How can a binder cover a surface where positive and negative charges lie beside aromatic rings, so that a side chain suited to one neighbor may be repelled by the next? That is the problem posed by this site, a patch of helices and loops on a DUF6922 domain-containing protein from Candidatus Gottesmanbacteria. Nothing here rests on measurement: every structure and every effect on binding is predicted.

The target sequence, which may be a single domain of the protein: MENAKLPTSLPREFYRYFWDVNAEKLNPAEHPKYVINRLMNIGNVPSIRWMRQSFSQELIVETVKTVRDFSSTTAMFWAHFYHIPREEVTCMQEPYLSMRRKFWHD

The starting binder, a nanobody of 124 residues: QVQLQESGGGLVQAGGSLRLSCAASGRTSSLYSMGWFRQAPGKEREFVATVRLNYGLTVYADFVKGRFTLSRDNAKNMVYLQMNSLKPEDTAVYYCGASNSRRIGRRVRGYNYWGQGTQVTVSS

Folding the sequences together gives this model.
Amino acid sequence: MENAKLPTSLPREFYRYFWDVNAEKLNPAEHPKYVINRLMNIGNVPSIRWMRQSFSQELIVETVKTVRDFSSTTAMFWAHFYHIPREEVTCMQEPYLSMRRKFWHD
Amino acid sequence: QVQLQESGGGLVQAGGSLRLSCAASGRTSSLYSMGWFRQAPGKEREFVATVRLNYGLTVYADFVKGRFTLSRDNAKNMVYLQMNSLKPEDTAVYYCGASNSRRIGRRVRGYNYWGQGTQVTVSS
Repeated sequence: MENAKLPTSLPREFYRYFWDVNAEKLNPAEHPKYVINRLMNIGNVPSIRWMRQSFSQELIVETVKTVRDFSSTTAMFWAHFYHIPREEVTCMQEPYLSMRRKFWHD
Repeated sequence: QVQLQESGGGLVQAGGSLRLSCAASGRTSSLYSMGWFRQAPGKEREFVATVRLNYGLTVYADFVKGRFTLSRDNAKNMVYLQMNSLKPEDTAVYYCGASNSRRIGRRVRGYNYWGQGTQVTVSS
């Protein structure tokens, strides 16, 4: 996958995943980790494919490592997929791991 | 538990500025979002501005139109609302809200920690 210029708008078919903002005005180039995180948590196959085509693997891996806004199942899946050591993934460490077990829907 | 304390409200002439502050204490590491809401007499509490704490992503209500700026000081667990070009219709009690839900957005309904509010009154 070649690292193309970052997208500056979301495809319309993915707006539904971004209900907490005005998806039409969202610029993925300004907040790439937010977009990557959201699609990794709740996106469909086409949105995941678009994500992987639109952002570098380095940026995607950095998102998995550093963003704490993942379900534990989602974090475990993507860490395994990208071969990221568990100890390098923030949301798989305490206290976040303990908080996940208490609030199993988040 | 999380406690929120607002300050910085007051009386100001139209066209003037105020800076609201919100101090968060307690289990602040559990929070995903913080922001400002307002309630005028006889009206429902409405969204003004929020920030997603993980990303620094700020979202403003349409009526703000660039007049207000939300910022934060993570070291002090503080969130600020700089309000410029104030209009009489901005008169309201301003509330700091916070949420520990990853799915929260611009809706009042998802915010489960609130301060007591600070009055902003804009006169001509």

Residues are numbered sequentially along each chain, without an antibody scheme. At the start, the binder's CDR1 meets the target's Arg68 and Asp69, CDR2 lies against the helix bearing Tyr34 and reaches Asp20, and CDR3 touches Asp69 and Ser71. Each mutant is compared with the parent sequence, meaning the best design so far.

With R102K, would the binder be predicted to hold the target more firmly? No, less firmly. The binder's Arg102, in CDR3, rests against the target's Asp69 and Ser71, near the similarly charged Arg100. With lysine, the complex can no longer be placed reliably. Keeping the charge apparently does not suffice, and the parent sequence stays.

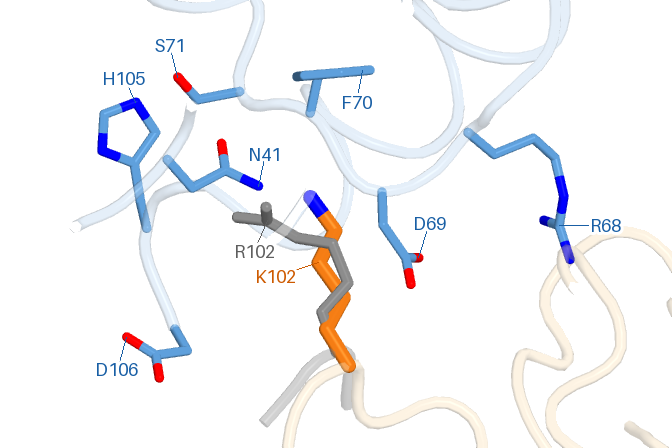
R102K near the target's Asp69, Phe70 and Ser71, with the old side chain gray, the new one orange and target residues blue. Here and below, any dashes link polar atoms that lie close in one sampled model; the text goes by what most predictions agree on, which may be fewer bonds.

Would ordering Y55L/G105Y give me a better predicted binder? No, an equivalent one, so it is set aside. In CDR2, Leu55 keeps the tyrosine's contacts with the target's Lys33, Tyr34 and Val67 but cannot make its hydrogen bonds to Asn37 and Asp69. In CDR3, Gly105 only grazes the target's Asp20, and Tyr105 finds no lasting partner. The binder's Arg52 loses its salt bridge to Asp20 while its Ile104 gains a backbone hydrogen bond there, so gains and losses may cancel.

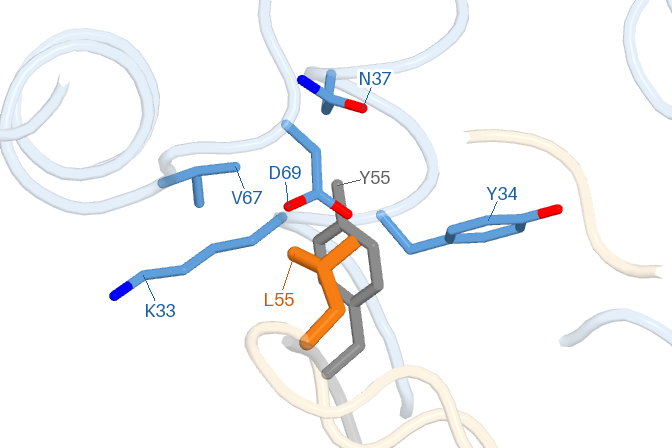
Y55L among the target's Lys33, Tyr34, Asn37, Val67 and Asp69.

Before I order Y32P/R102Q/R106Y, does it hurt predicted binding? Yes, binding is expected to suffer, and the mutant is dropped. The binder's Tyr32, in CDR1, lies against the target's Arg68 and Asp69 and hydrogen-bonds to its Arg100, while the binder's Arg106, in CDR3, brushes Trp19, Asp20 and Val21. With these and Arg102 replaced, the binding position becomes uncertain. Proline lacks both the aromatic ring and the hydroxyl of Tyr32, but no single mutation can be blamed.

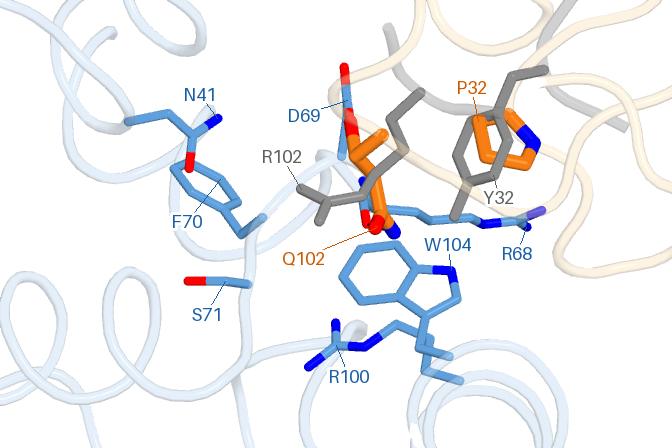
R102Q and Y32P near the target's Arg68, Asp69, Ser71 and Arg100.

What would you expect R102T to do to the strength of binding? Probably nothing, and the parent sequence stands. Threonine keeps the contact with the target's Asp69, exchanges Ser71 for Trp104 and removes the repulsion from the target's Arg100. Shedding this charge seems insufficient by itself.

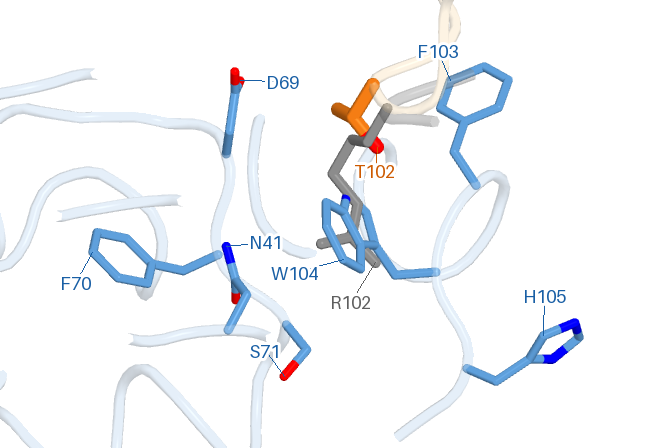
R102T beside the target's Asp69, Ser71 and Trp104.

Had R102P been made, would the modelled grip be firmer? Yes, firmer, and this becomes the parent sequence. Proline also stays against the target's Asp69, and it touches Phe103. Since threonine removes the same charge without benefit, the gain may come from proline's nonpolar ring meeting an aromatic one, or from a stiffer CDR3.

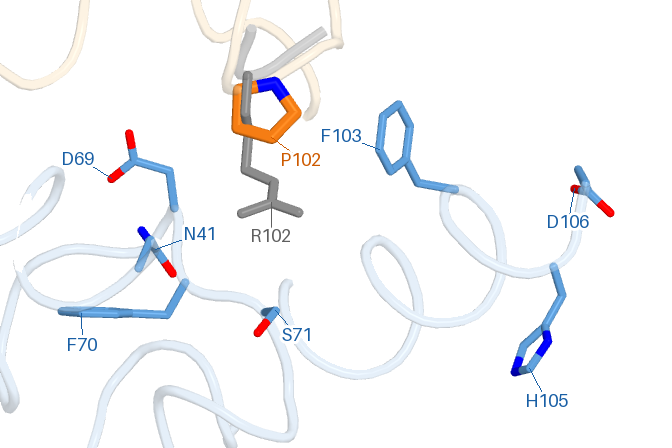
R102P beside the target's Asp69, Phe70 and Phe103.

Would R52N give me a better predicted binder than I now have? No, an equivalent one, and it is not kept. The binder's Arg52, in CDR2, pairs with the target's Asp20 but sits near the positive Arg38. Asparagine gives up both attraction and repulsion, only skimming Asp20 and Tyr34. Meanwhile the binder's Arg103 forms a salt bridge with the target's Asp69, which Tyr55 lets go, perhaps evening the balance.

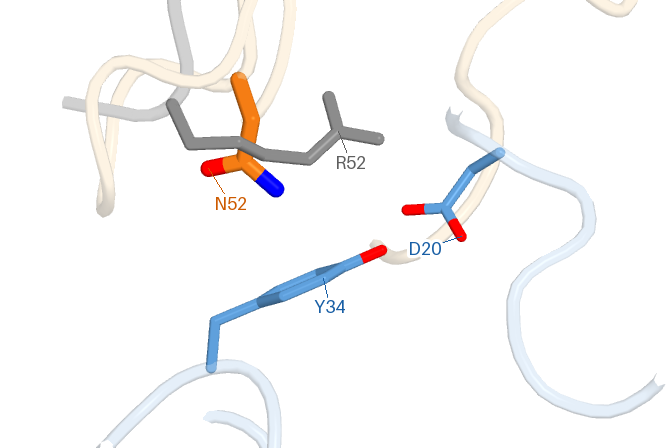
R52N near the target's Asp20 and Tyr34.

Does R103Y hurt binding in the prediction? No, it helps, and it is carried forward. The binder's Arg103, in CDR3, lies against the target's Trp19. Tyrosine keeps that contact and adds Arg38 and Trp104. A broad, neutral ring plausibly suits both the tryptophans and a guanidinium group that would repel another arginine.

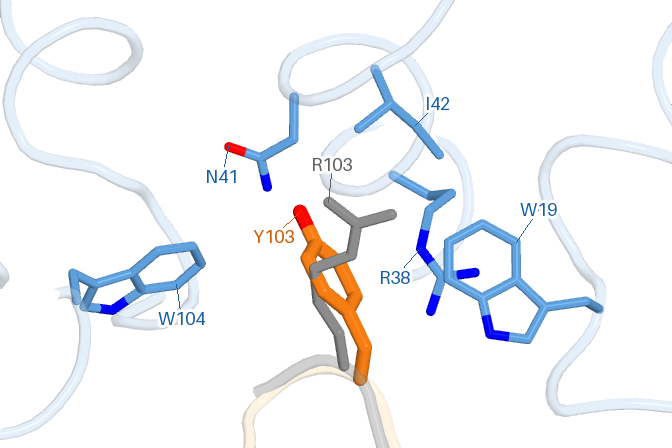
R103Y among the target's Trp19, Arg38 and Trp104.

What should L31W/Y103K do to predicted affinity? Probably weaken it, so Leu31 and Tyr103 remain. In CDR1, Trp31 merely preserves leucine's backbone hydrogen bond to the target's Arg68. Lys103 retains the target's Trp19 but loses Arg38 and Trp104, and the binder's Pro102 leaves the target's Phe103. Trading the ring for a positive charge is the likelier cause, though the mutations are not tested apart.

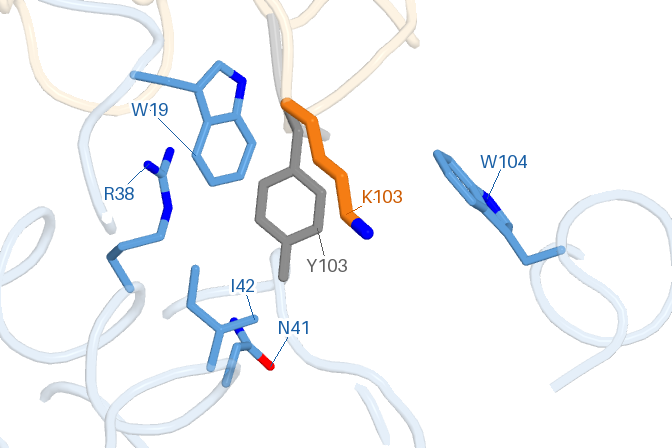
Y103K near the target's Trp19, Arg38 and Trp104.

With Y55L/P102V, would the binder be expected to hold on more firmly? No, far less firmly, and the mutant is discarded. In the parent sequence, Tyr55 lies along the target's Tyr34 helix and hydrogen-bonds to Asn37 and Asp69, while Pro102 meets the target's Phe103 and Trp104. The mutant yields no trustworthy arrangement. Leu55 was tolerated in an earlier combination, so the cause may be valine, or the disturbance of both loops at once.

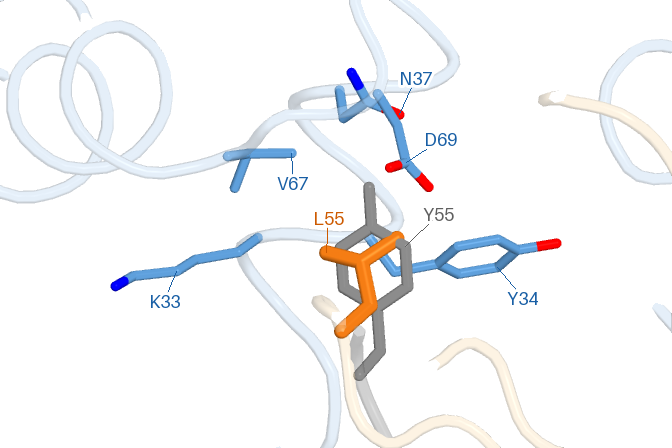
Y55L beside the target's Lys33, Tyr34, Asn37 and Asp69.

Would ordering N100R give me a better predicted binder? Yes, a far better one, and it becomes the parent sequence. The binder's Asn100, in CDR3, scarcely reaches the target's Phe103, and arginine makes no persistent contact, so direct interactions do not explain the gain. Nearby, the binder's Tyr103 and Ile104 settle against the target's Asp20, Ile104 with a backbone hydrogen bond, while Arg52 loses its salt bridge there. The loop may be seated differently.

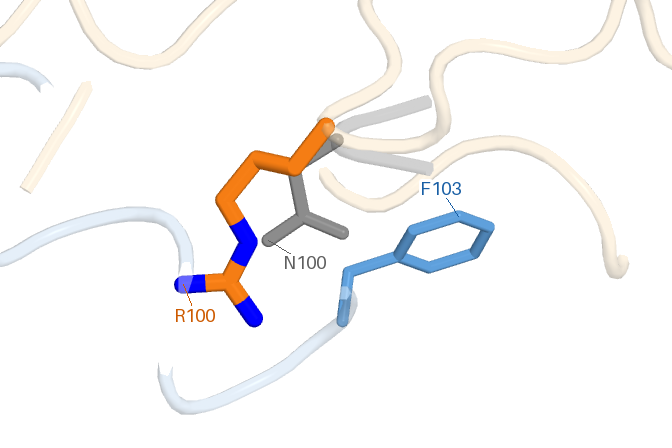
N100R near the target's Phe103.

On this parent sequence, does R52N hurt predicted binding? No, it is essentially neutral, and Arg52 stays. The binder's arginine now pairs with the target's Asp69, still close to Arg38. Asparagine holds on to neither, while the binder's Leu57 picks up the target's Val21. Again, the salt bridge seems worth about what the repulsion costs.

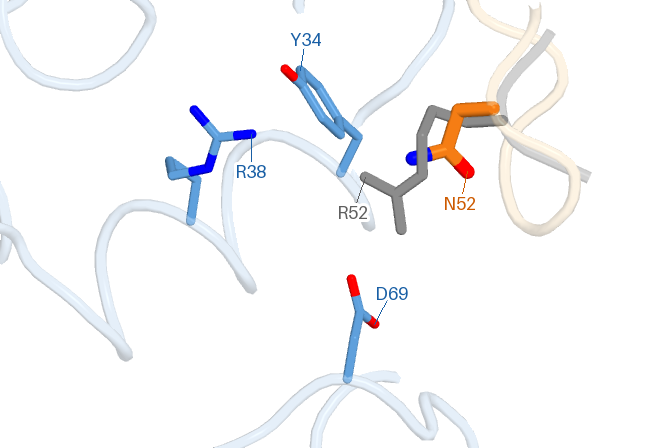
R52N near the target's Tyr34, Arg38 and Asp69.

What would you expect of binding with S29Y/R52L? It probably strengthens, and both mutations are kept. In CDR1, Ser29 offers a backbone hydrogen bond to the target's Arg68, whereas Tyr29 reaches Pro95, Tyr96 and Met99, a largely nonpolar patch suited to a ring. Leu52 exchanges the arginine's mixed electrostatics for contact with the target's Tyr34, although the binder's Ile104 eases off Asp20. Both mutations add hydrophobic contact, and the credit cannot be divided.

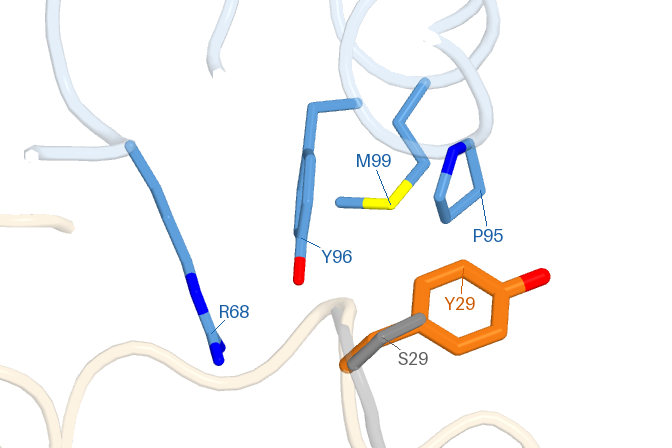
S29Y with the target's Arg68, Pro95, Tyr96 and Met99.

Had L31I been made, would the predicted hold be firmer? No, about as firm as before, so it is left out. The binder's Leu31 has no regular partner in this parent sequence, and Ile31 restores the backbone hydrogen bond to the target's Arg68. That bond uses no side-chain atoms, which may be why similar residues serve equally.

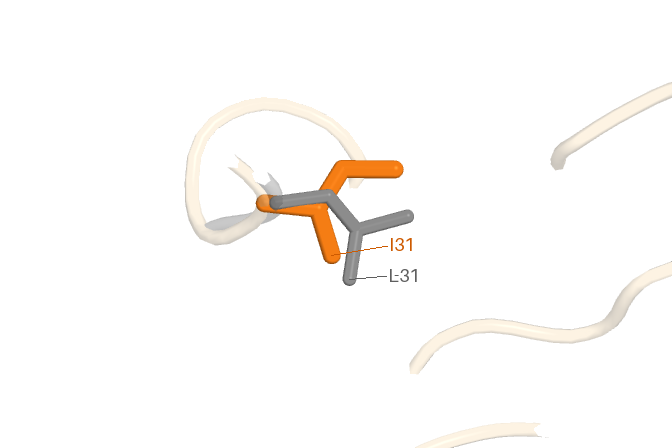
L31I, with no target residue near enough to be drawn.

Would L52S/N54D/R100Q give me a better predicted binder? No, an equivalent one, and the parent sequence is unchanged. Ser52 loses leucine's contact with the target's Tyr34, while Asp54, also in CDR2, turns a hydrogen bond to the target's Arg68 into a salt bridge. These may offset each other. Gln100 gives up the arginine's faint touch on the target's Phe103, so the earlier gain at this position may not require arginine specifically.

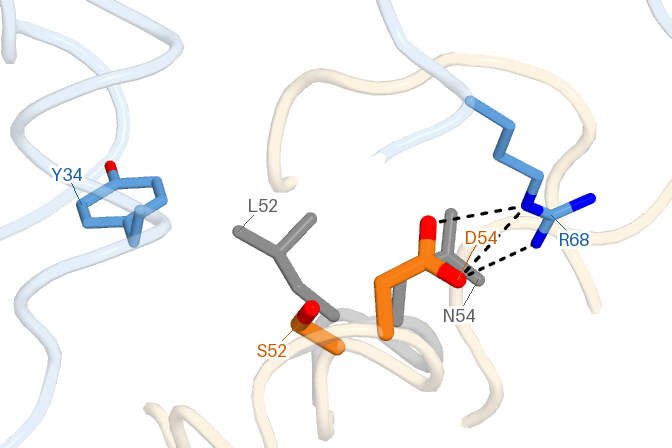
N54D and L52S near the target's Arg68 and Tyr34.

Before G110E goes on the order sheet, does it hurt predicted binding? No, it is essentially neutral, and it is not adopted. Neither glycine nor glutamate at this CDR3 position engages the target, so the added charge presumably faces solvent. The binder's Ile104 regains side contact with the target's Asp20, without evident benefit.

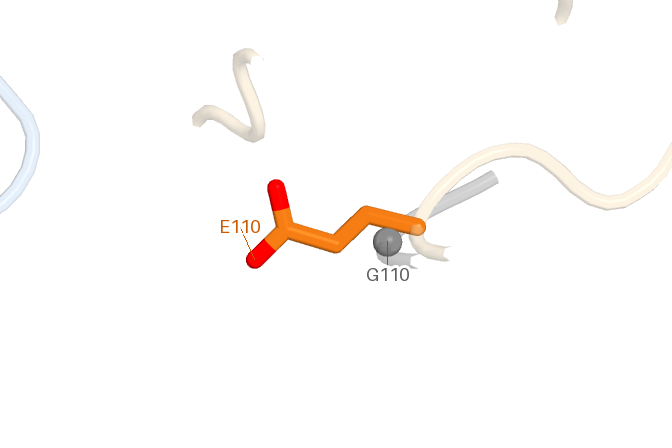
G110E, with no target residue within drawing range.

What would you expect Y103H to do to binding strength? Probably weaken it, so tyrosine stays. The binder's Tyr103 covers the target's Trp19, Asp20 and Arg38. Histidine keeps Trp19 and Arg38 and adds hydrogen bonds to Trp19 and Asp69, but it loses Asp20, and the binder's Tyr55 draws back from Asp69. The larger ring's coverage appears to matter more than extra hydrogen bonds.

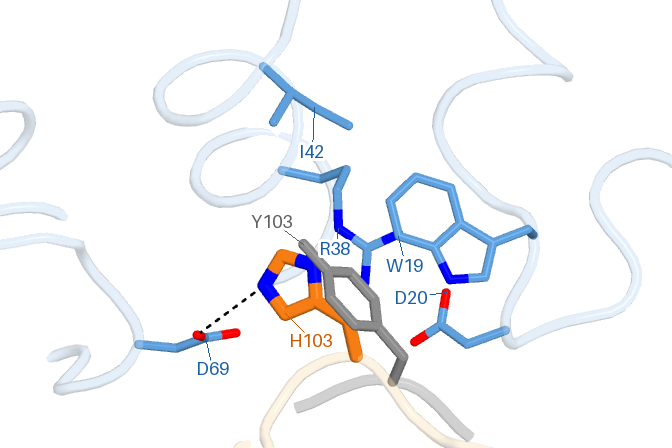
Y103H among the target's Trp19, Asp20, Arg38 and Asp69.

With Y55F, would the binder be predicted to grip more firmly? No, about as firmly, and Tyr55 is retained. Phenylalanine loses the hydrogen bonds to the target's Asn37 and Asp69 but still lies against both, along with Lys33, Tyr34 and Val67. The backbone hydrogen bond to the target's His31 also survives. The hydroxyl therefore seems dispensable.

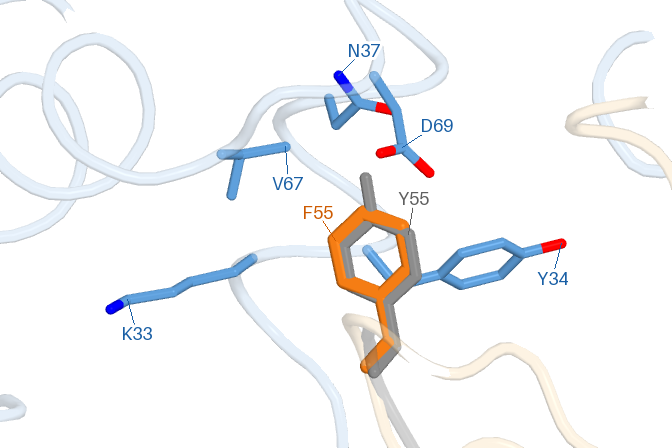
Y55F among the target's Lys33, Tyr34, Asn37, Val67 and Asp69.

Would ordering L31I/N54D/P102W give me a better predicted binder? Yes, a better one, and all three mutations are kept. Ile31 regains the backbone hydrogen bond to the target's Arg68, and Asp54 forms a salt bridge with that arginine, though near the negative Asp69. Where Pro102 touches only the target's Asp69, tryptophan spreads across Asp69, Phe70 and Ser71. L31I alone and N54D in another combination were neutral, which points toward the tryptophan without isolating it.

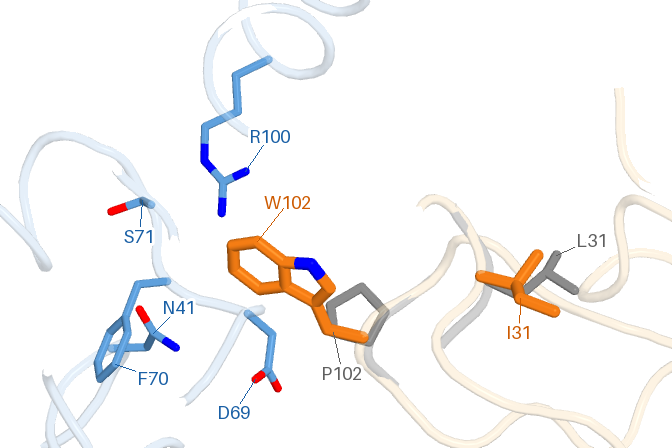
P102W and L31I, with the target's Asp69, Phe70, Ser71 and Arg100.

This last mutant is the best design overall, predicted to bind far better than the start and with a confidently modelled interface. It carries S29Y/L31I/R52L/N54D/N100R/R102W/R103Y.

Its sequence: QVQLQESGGGLVQAGGSLRLSCAASGRTYSIYSMGWFRQAPGKEREFVATVLLDYGLTVYADFVKGRFTLSRDNAKNMVYLQMNSLKPEDTAVYYCGASRSWYIGRRVRGYNYWGQGTQVTVSS

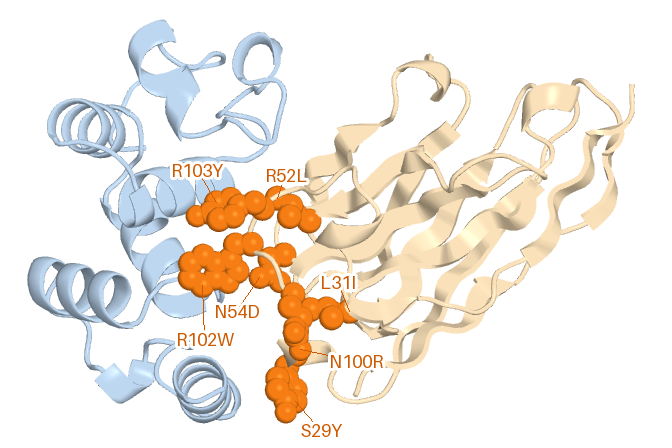
The whole final complex, with the target pale blue, the binder pale orange and side chains that differ from the start as orange spheres.

What, then, does this target want from a binder? The predictions favor broad, uncharged side chains laid across its mixed surface. In CDR3, that means tyrosine at 103 against the target's Trp19, Asp20 and Arg38, and proline or, in combination, tryptophan at 102 beside Asp69. The binder's Ile104 holds the target's Asp20 through its backbone. Arginine at binder position 100 is strongly favored over asparagine, for reasons the contacts leave open.

In CDR2, the predictions support either tyrosine or phenylalanine at 55 along the target's Tyr34 helix, and they accept aspartate at 54 facing Arg68. Leucine at 52 against the target's Tyr34 and tyrosine at 29 against Pro95, Tyr96 and Met99 are favored as a pair. The rest of CDR1 holds the target's Arg68 through the backbone at 31 and the ring of Tyr32.

The predictions discourage lysine at binder position 102 and arginine, histidine or probably lysine at 103. They also warn against the combinations Y55L/P102V and Y32P/R102Q/R106Y, which disturb more than one contacting loop. An added hydrogen bond or salt bridge is no assurance of stronger predicted binding here, where a partner of opposite charge often has a neighbor of the same charge.